Designing a nanobody against the chemotaxis protein CheW

The target is the purine-binding chemotaxis protein CheW from an Alphaproteobacteria bacterium: MNSEIIAPQSATIGSDSVREHSKFLIFSVNYEEYGVDIMTVREIKGWGDTTRLPNSPAYVRGVMNLRGVIVPIFDLRARFTGILTETTPKHVMIVLMAGERMVSILADTVSDIITANREDMKCAPDTETTIEQRYITGLIAVDQRMVVVLDIEKLLGKPLTPKP

The starting nanobody, numbered sequentially rather than by an antibody scheme: QVQLQESGGGLVQAGGSLRLSCAASGRVSSDLVMGWFRQAPGKEREFVTAISLEDGSTNYADSVKGRFTISRDNAKNTAYLQMNSLKPEDTAVYYCAGRLLSDGDEPQDYYYWGQGTQVTVSS

In silico complex, binder last:
Amino acid sequence: MNSEIIAPQSATIGSDSVREHSKFLIFSVNYEEYGVDIMTVREIKGWGDTTRLPNSPAYVRGVMNLRGVIVPIFDLRARFTGILTETTPKHVMIVLMAGERMVSILADTVSDIITANREDMKCAPDTETTIEQRYITGLIAVDQRMVVVLDIEKLLGKPLTPKP
Amino acid sequence: QVQLQESGGGLVQAGGSLRLSCAASGRVSSDLVMGWFRQAPGKEREFVTAISLEDGSTNYADSVKGRFTISRDNAKNTAYLQMNSLKPEDTAVYYCAGRLLSDGDEPQDYYYWGQGTQVTVSS
């Protein structure tokens, strides 16, 4: 019946838009929960049908052909720890936009979609993990736990470019 | 993490009825879409039907329209599949499946799966 859409009402630029709610996709890697802004997510697929890509960083697990578009697959466990994910059919690929490019991240599971007020997002603590802090948009509370919201564009770095 | 458990499969004569249940447990999102796929021997897993726990909207494969009905009980996080006018070609393992986004209804669009329950329709 009603086709009204609420989420797009946060078009205001500047500090006033900080009061808007956003939705986040919650997923897990190595028993840790992470979030991404759901507006960047295009689709979620079960793991499979991938082609290895030579001469790429180890955490670039391969590519998939998504309706004619070649989409790289980034193994977040490998990106965080250097250890490749031992994949199973229960692993997921989350297809999303990192800036202007379509990419996919390999994660252990997807668990929820949550709504959070951006004003309630907390800064990452100043700790020994400063390298990872630049890749963190913020922390949001979910029930009795904190979820790390990632900046996927920064985490994956520059656009893929051929190497000589 | 969502876990799915099917029940209700069995043997039934052609023209008969059977009701399957799928209970979701764990952290069940209000956005969960629950459905069924089926796989006969030697065939690919195919979509049967799905229902959104959020708003109750449904989708049915053409081969089951008018014979199968999916419903939900949100208090129990459970989806039900009422199968009427069963035919021998409905014989398959039926898998409960789940997803969170409004994706397509191909097997790769679902990422929570039950273990499957056998439905056998004798002629």

Every structure and outcome here is a computed prediction, and none comes from a lab measurement.

In step 1, D31E+Q108D leaves the binder about equally good in predicted binding. In its CDR1 loop, Asp31 only grazes target Ile113, whereas the longer Glu31 rests against it and forms a salt bridge with target Lys23. In CDR3, Asp108 keeps Gln108's backbone hydrogen bond to target Gly46 and adds a salt bridge to target Lys45, while binder Asp103 loses contact with target Glu43. The new charge pairs bring no net gain, so the starting design remains the parent, the best design so far.

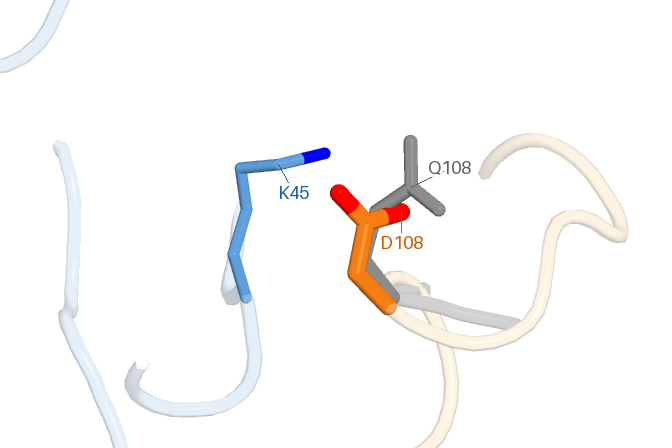
Q108D beside target Lys45, with the old side chain in gray, the new one in orange and the target in blue. Here and below, any dashes link polar atoms that lie close in one sampled model; the text follows the consensus of the predictions, so the two can differ.

The way I read the prediction, step 2, R27L+Y112W, is a large loss for binding. In the parent, binder Arg27 pairs with target Glu33, and binder Tyr112 hydrogen-bonds to the backbone of target Val110. Leucine cannot replace that salt bridge, and tryptophan adds bulk. Either might matter, but the variant has no reliable placement on CheW from which to judge.

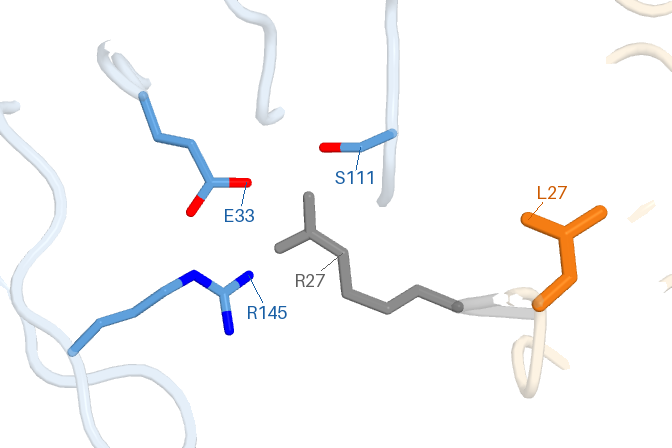
R27L laid onto the parent's pose, near target Glu33, Ser111 and Arg145.

Looking at step 3, D31E+L101I, the predicted binding verdict is favorable. Binder Glu31 again reaches target Lys23 and Ile113. In CDR3, Leu101 touches target Glu43 and Ile44; Ile101 keeps those, adds target Ile38, Val41 and Ile113, and makes a backbone hydrogen bond with Ile44. Binder Asp103 again stops packing against Glu43. Isoleucine favors an extended backbone, which plausibly suits this hydrophobic stretch of target strand, though neither substitution is tested alone. The pair carries forward as the new parent.

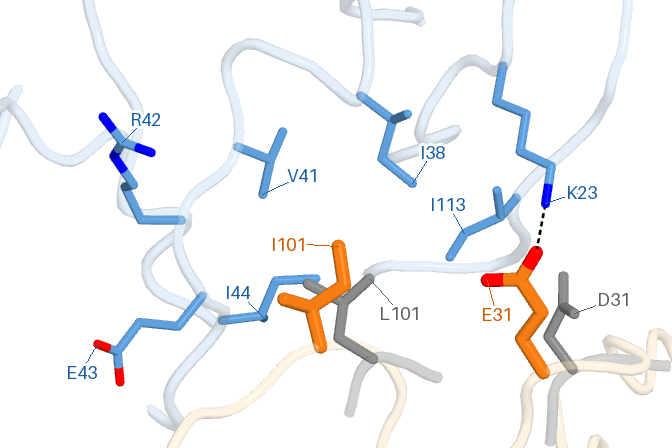
L101I and D31E among target Lys23, Ile38, Val41, Glu43, Ile44 and Ile113.

Step 4 is R27L+S29R+L100R, and the predicted call is sharply reduced binding. The parent's Arg27 engages target Glu33, Ser111 and Asp112, its Ser29 hydrogen-bonds to Asp112, and its Leu100 lies against Asp112 and Ile113. No trustworthy pose emerges for the variant. Losing the salt bridge and putting a charge beside hydrophobic target residues are both possible causes.

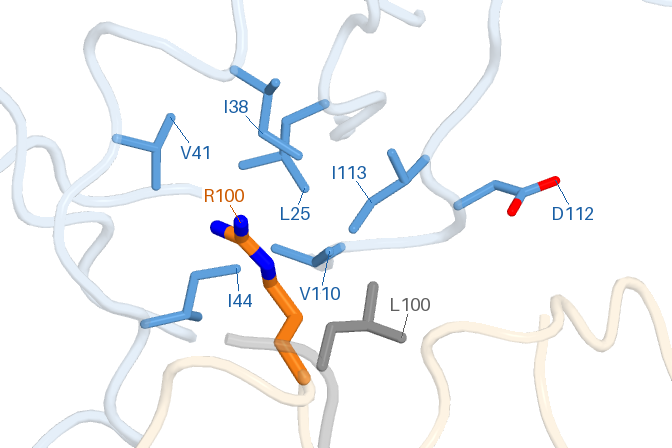
L100R overlaid on the parent's pose, with target Leu25, Ile38, Val41, Ile44, Val110, Asp112 and Ile113.

Bearing D103T+D109I+Y111G in step 5, the binder is expected to bind far less strongly. These CDR3 substitutions remove the acids that pair binder Asp103 with target Arg67 and binder Asp109 with target Lys45. They also delete the Tyr111 ring that covers target Ile44, Val92 and Val110. Both acids sit near the negative target Glu43, but any relief from repulsion seems insufficient, and the variant cannot be placed with confidence.

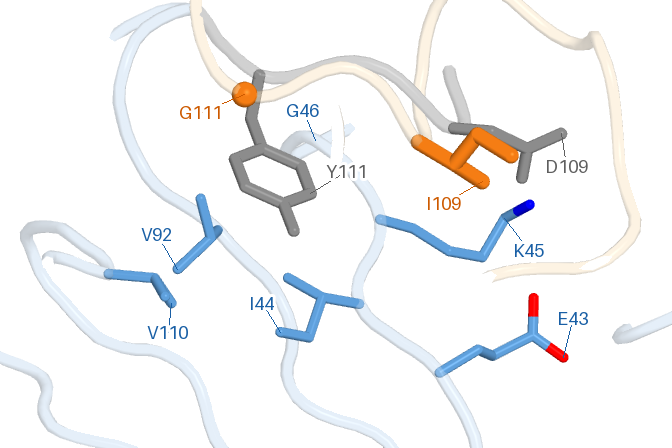
D109I and Y111G on the parent's pose, near target Glu43, Ile44, Lys45, Val92 and Val110.

In step 6, E54D+Q108D leaves the nanobody a weaker predicted binder. Its position 54, in CDR2, makes no lasting target contact with either side chain. Binder Asp108 gains the salt bridge to target Lys45, but this time Gln108's hydrogen bonds to target Gly46 are gone. That suggests the charge pair may be a poor exchange for backbone pairing.

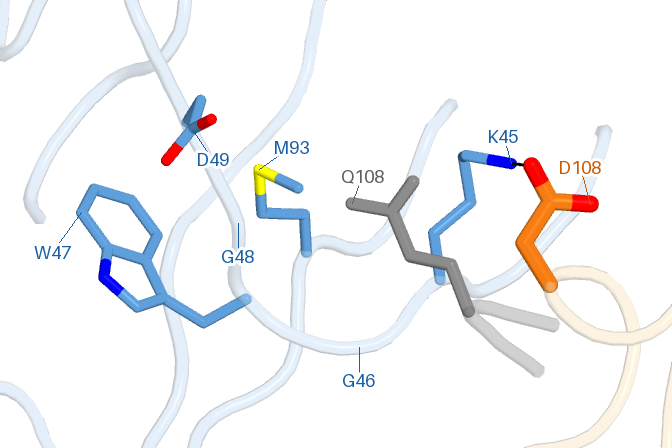
Q108D with target Lys45, Gly46, Trp47, Gly48, Asp49 and Met93.

As I see it, step 7, S29V+L100M+Q108Y, is a heavy loss for modelled binding. Valine lacks the hydroxyl that binder Ser29 offers target Asp112, methionine reshapes the side chain facing target Asp112 and Ile113, and tyrosine puts a ring where binder Gln108 meets target Lys45 and Gly46. The resulting pose is too uncertain to show which change matters.

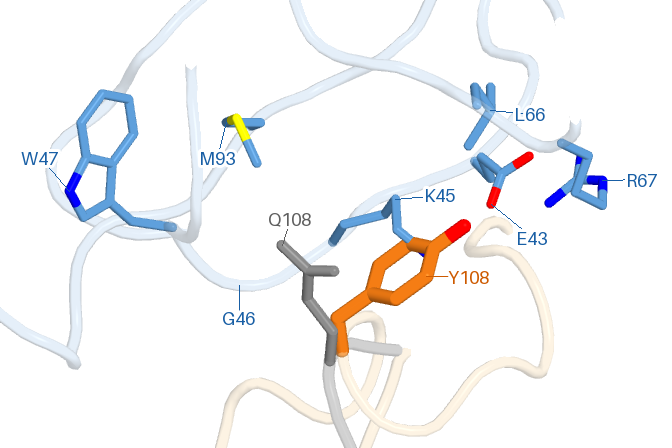
Q108Y superimposed on the parent's pose, near target Glu43, Lys45, Gly46, Trp47 and Arg67.

For step 8, E31T+S102G+Y112K, the computed verdict is strongly unfavorable. Threonine gives up binder Glu31's charge pairing with target Lys23, and lysine replaces the tyrosine that bonds to target Val110. Binder Ser102 only brushes target Glu43, although glycine there could loosen CDR3. Without a dependable structure for the variant, these remain guesses at the cause.

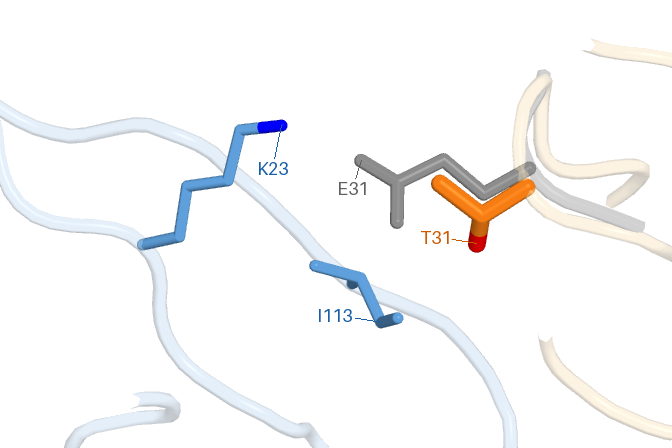
E31T placed on the parent's pose, beside target Lys23 and Ile113.

Step 9 brings L53W+D103N+Q108D, and the predicted call is enhanced binding. Binder position 53, in CDR2, has no stable target contact before or after. Binder Asn103 gives up the salt bridge to target Arg67 but lies against both Arg67 and Glu43, without aspartate's like charge beside the latter. Binder Asp108 pairs with target Lys45 and retains the backbone bond to target Gly46. The charge balance may be better, but Q108D has now appeared in a tie, a loss and a gain, so it cannot claim the credit. All three substitutions enter the new parent.

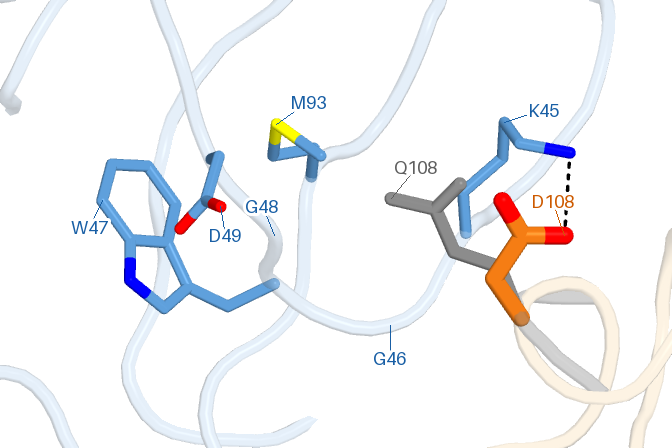
Q108D alongside the target segment from Lys45 to Asp49, plus Met93.

With Y111H+Y112I in step 10, the binder is predicted to hold the target much less strongly. Its Tyr111 spans target Ile44, Val92 and Val110, while the smaller, more polar His111 reaches only Ile44. Binder Ile112 loses the hydrogen bond to Val110. Elsewhere, binder Leu100 leaves target Asp112 and binder Ile101 loses its backbone bond to Ile44. Poorer coverage of the hydrophobic patch may unsettle the whole loop.

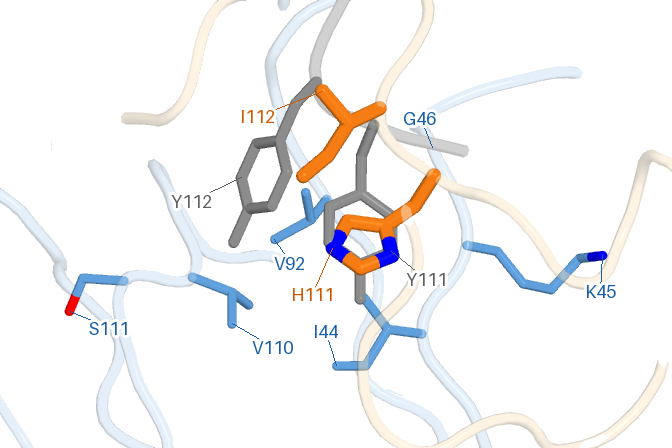
Y111H and Y112I with target Ile44, Val92, Val110 and Ser111.

In step 11, Y112S leaves the nanobody a stronger predicted binder. Its Tyr112 hydrogen-bonds to the backbone of target Val110, whereas Ser112 makes no persistent contact. The pose shifts, and Gln1 of the binder's framework now bonds to that backbone. This lone substitution earns the credit, perhaps because a small side chain lets the binder settle differently. It joins the parent.

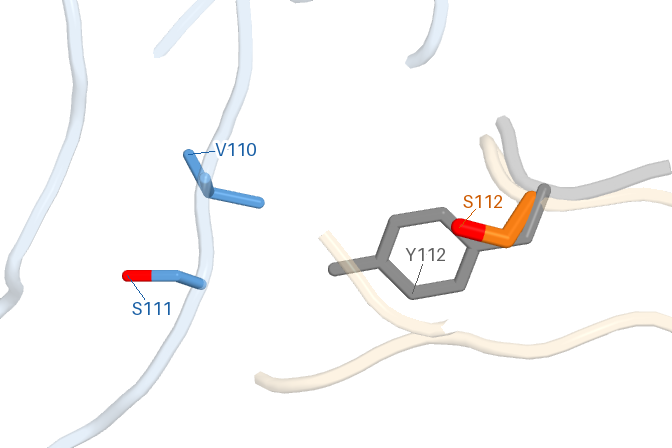
Y112S next to target Val110 and Ser111.

I read step 12, S29L+G104Y, as a large predicted loss for binding. Binder Leu29 still touches target Asp112 but lacks serine's hydrogen bond. Binder Tyr104 reaches target Arg67, where glycine had no regular partner. In the shifted pose, binder Leu100 trades target Asp112 for Ile44, and binder Arg27 loses target Glu33 and Ser111. The added packing apparently fails to repay the disrupted CDR1 contacts.

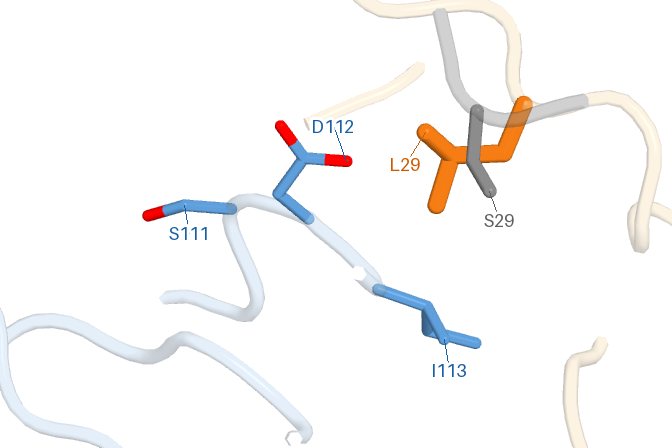
S29L by target Ser111, Asp112 and Ile113.

Looking at step 13, L100P+E106S+D108Y, the modelled verdict is very unfavorable. The binder adopts a different pose, with Pro100 making none of leucine's contacts to target Asp112 and Ile113. Binder Tyr108 abandons target Lys45 and Gly46 for target Val60, Pro72, Arg101, Val103 and Leu156. Both it and binder Ser106, which replaces an unengaged glutamate, hydrogen-bond to that arginine. These new contacts probably reflect the loss of the original fit.

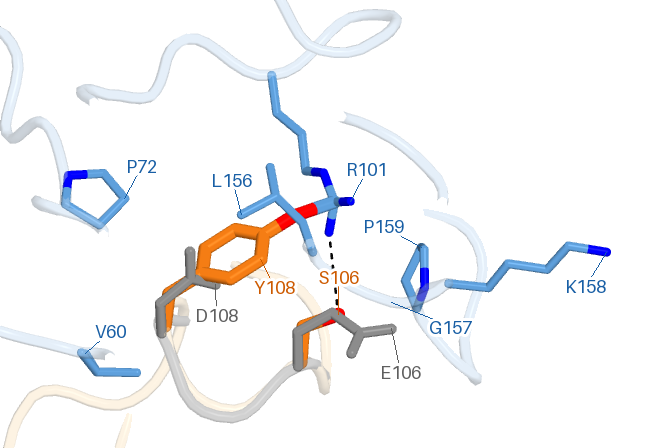
D108Y and E106S, with the old binder laid onto the new pose, near target Val60, Pro72, Arg101 and Leu156.

Step 14 is S29R+I51V+Y111E, and the predicted call is greatly reduced binding. The parent's Ile51, in CDR2, has no consistent target contact. The other substitutions put a long arginine in place of the serine bonded to target Asp112, and an acid in place of the ring on target Ile44, Val92 and Val110. A charge seems ill suited to that patch, but no credible pose is available to check.

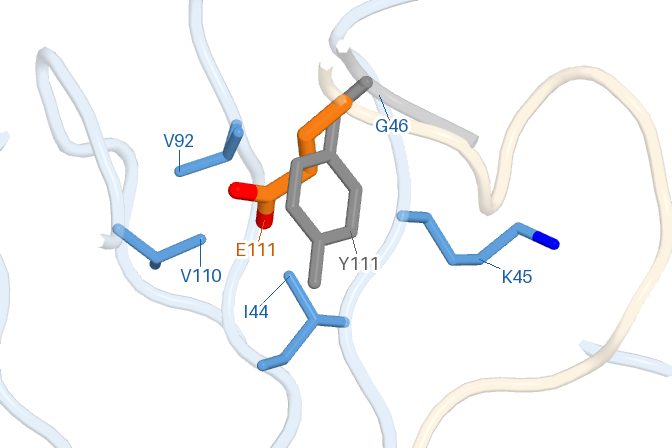
Y111E mapped onto the parent's pose, facing target Ile44, Val92 and Val110.

Bearing E31D+S52T in step 15, the binder has roughly unchanged predicted strength, and the parent stays. Binder Asp31 keeps contact with target Ile113 but loses the salt bridge to target Lys23 and sits near the like-charged target Asp112. Binder position 52 remains without a steady partner. The Lys23 bridge therefore looks dispensable.

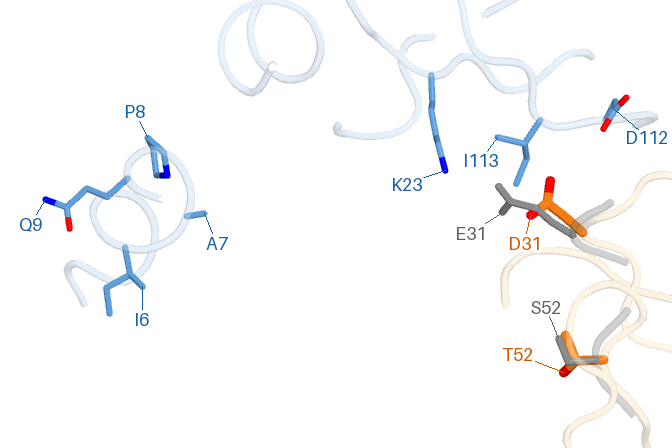
E31D and S52T with target Ile6 through Gln9, Lys23, Asp112 and Ile113.

In step 16, E31W leaves the binder far weaker in prediction. Tryptophan replaces the glutamate that meets target Lys23 and Ile113, and no convincing pose results. Since aspartate is tolerated without the salt bridge, the likelier problem is the ring's bulk or the complete loss of an acid here.

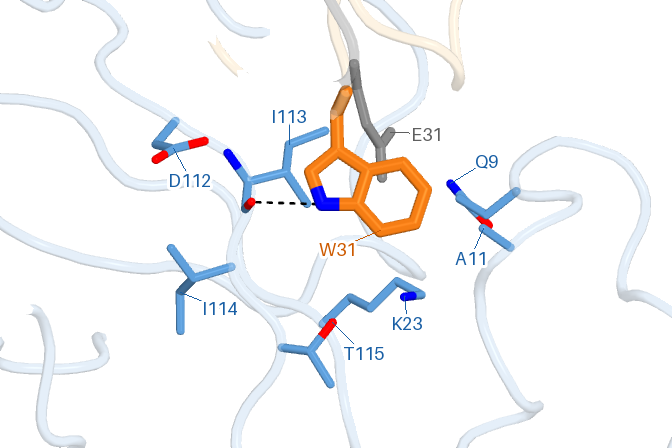
E31W near target Gln9, Ala11, Lys23, Asp112 and Ile113.

The best design overall comes from step 11 and carries D31E+L53W+L101I+D103N+Q108D+Y112S: QVQLQESGGGLVQAGGSLRLSCAASGRVSSELVMGWFRQAPGKEREFVTAISWEDGSTNYADSVKGRFTISRDNAKNTAYLQMNSLKPEDTAVYYCAGRLISNGDEPDDYYSWGQGTQVTVSS

It is predicted to bind far better than the starting design, with moderate confidence in the modelled interface.

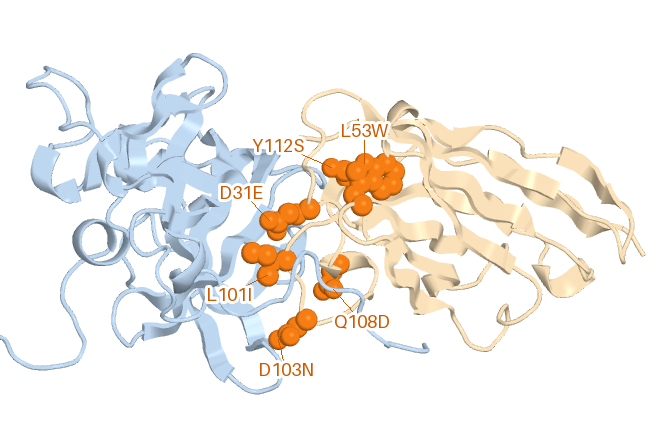
The whole final complex, with the target in pale blue, the binder in pale orange and side chains that differ from the start as orange spheres.

Against CheW, the predictions favor a CDR3 that combines hydrophobic packing with backbone pairing. Binder Ile101 fits against target Ile38, Val41, Ile44 and Ile113, and binder Tyr111 covers target Ile44, Val92 and Val110. Backbone hydrogen bonds link binder positions 101 and 108 to target Ile44 and Gly46. Around them, the best binder has Leu100 against target Asp112 and Ile113, aspartates at 108 and 109 for target Lys45, and a neutral Asn103 beside target Glu43. At binder position 112, serine is preferred to tyrosine.

In CDR1, the predictions favor keeping Arg27 for target Glu33, Ser29 for target Asp112, and either acid at binder position 31, where tryptophan should be avoided. They also disfavor designs that enlarge binder Ser29 or replace binder Arg27, Leu100 or Tyr111, although that evidence comes entirely from combined substitutions.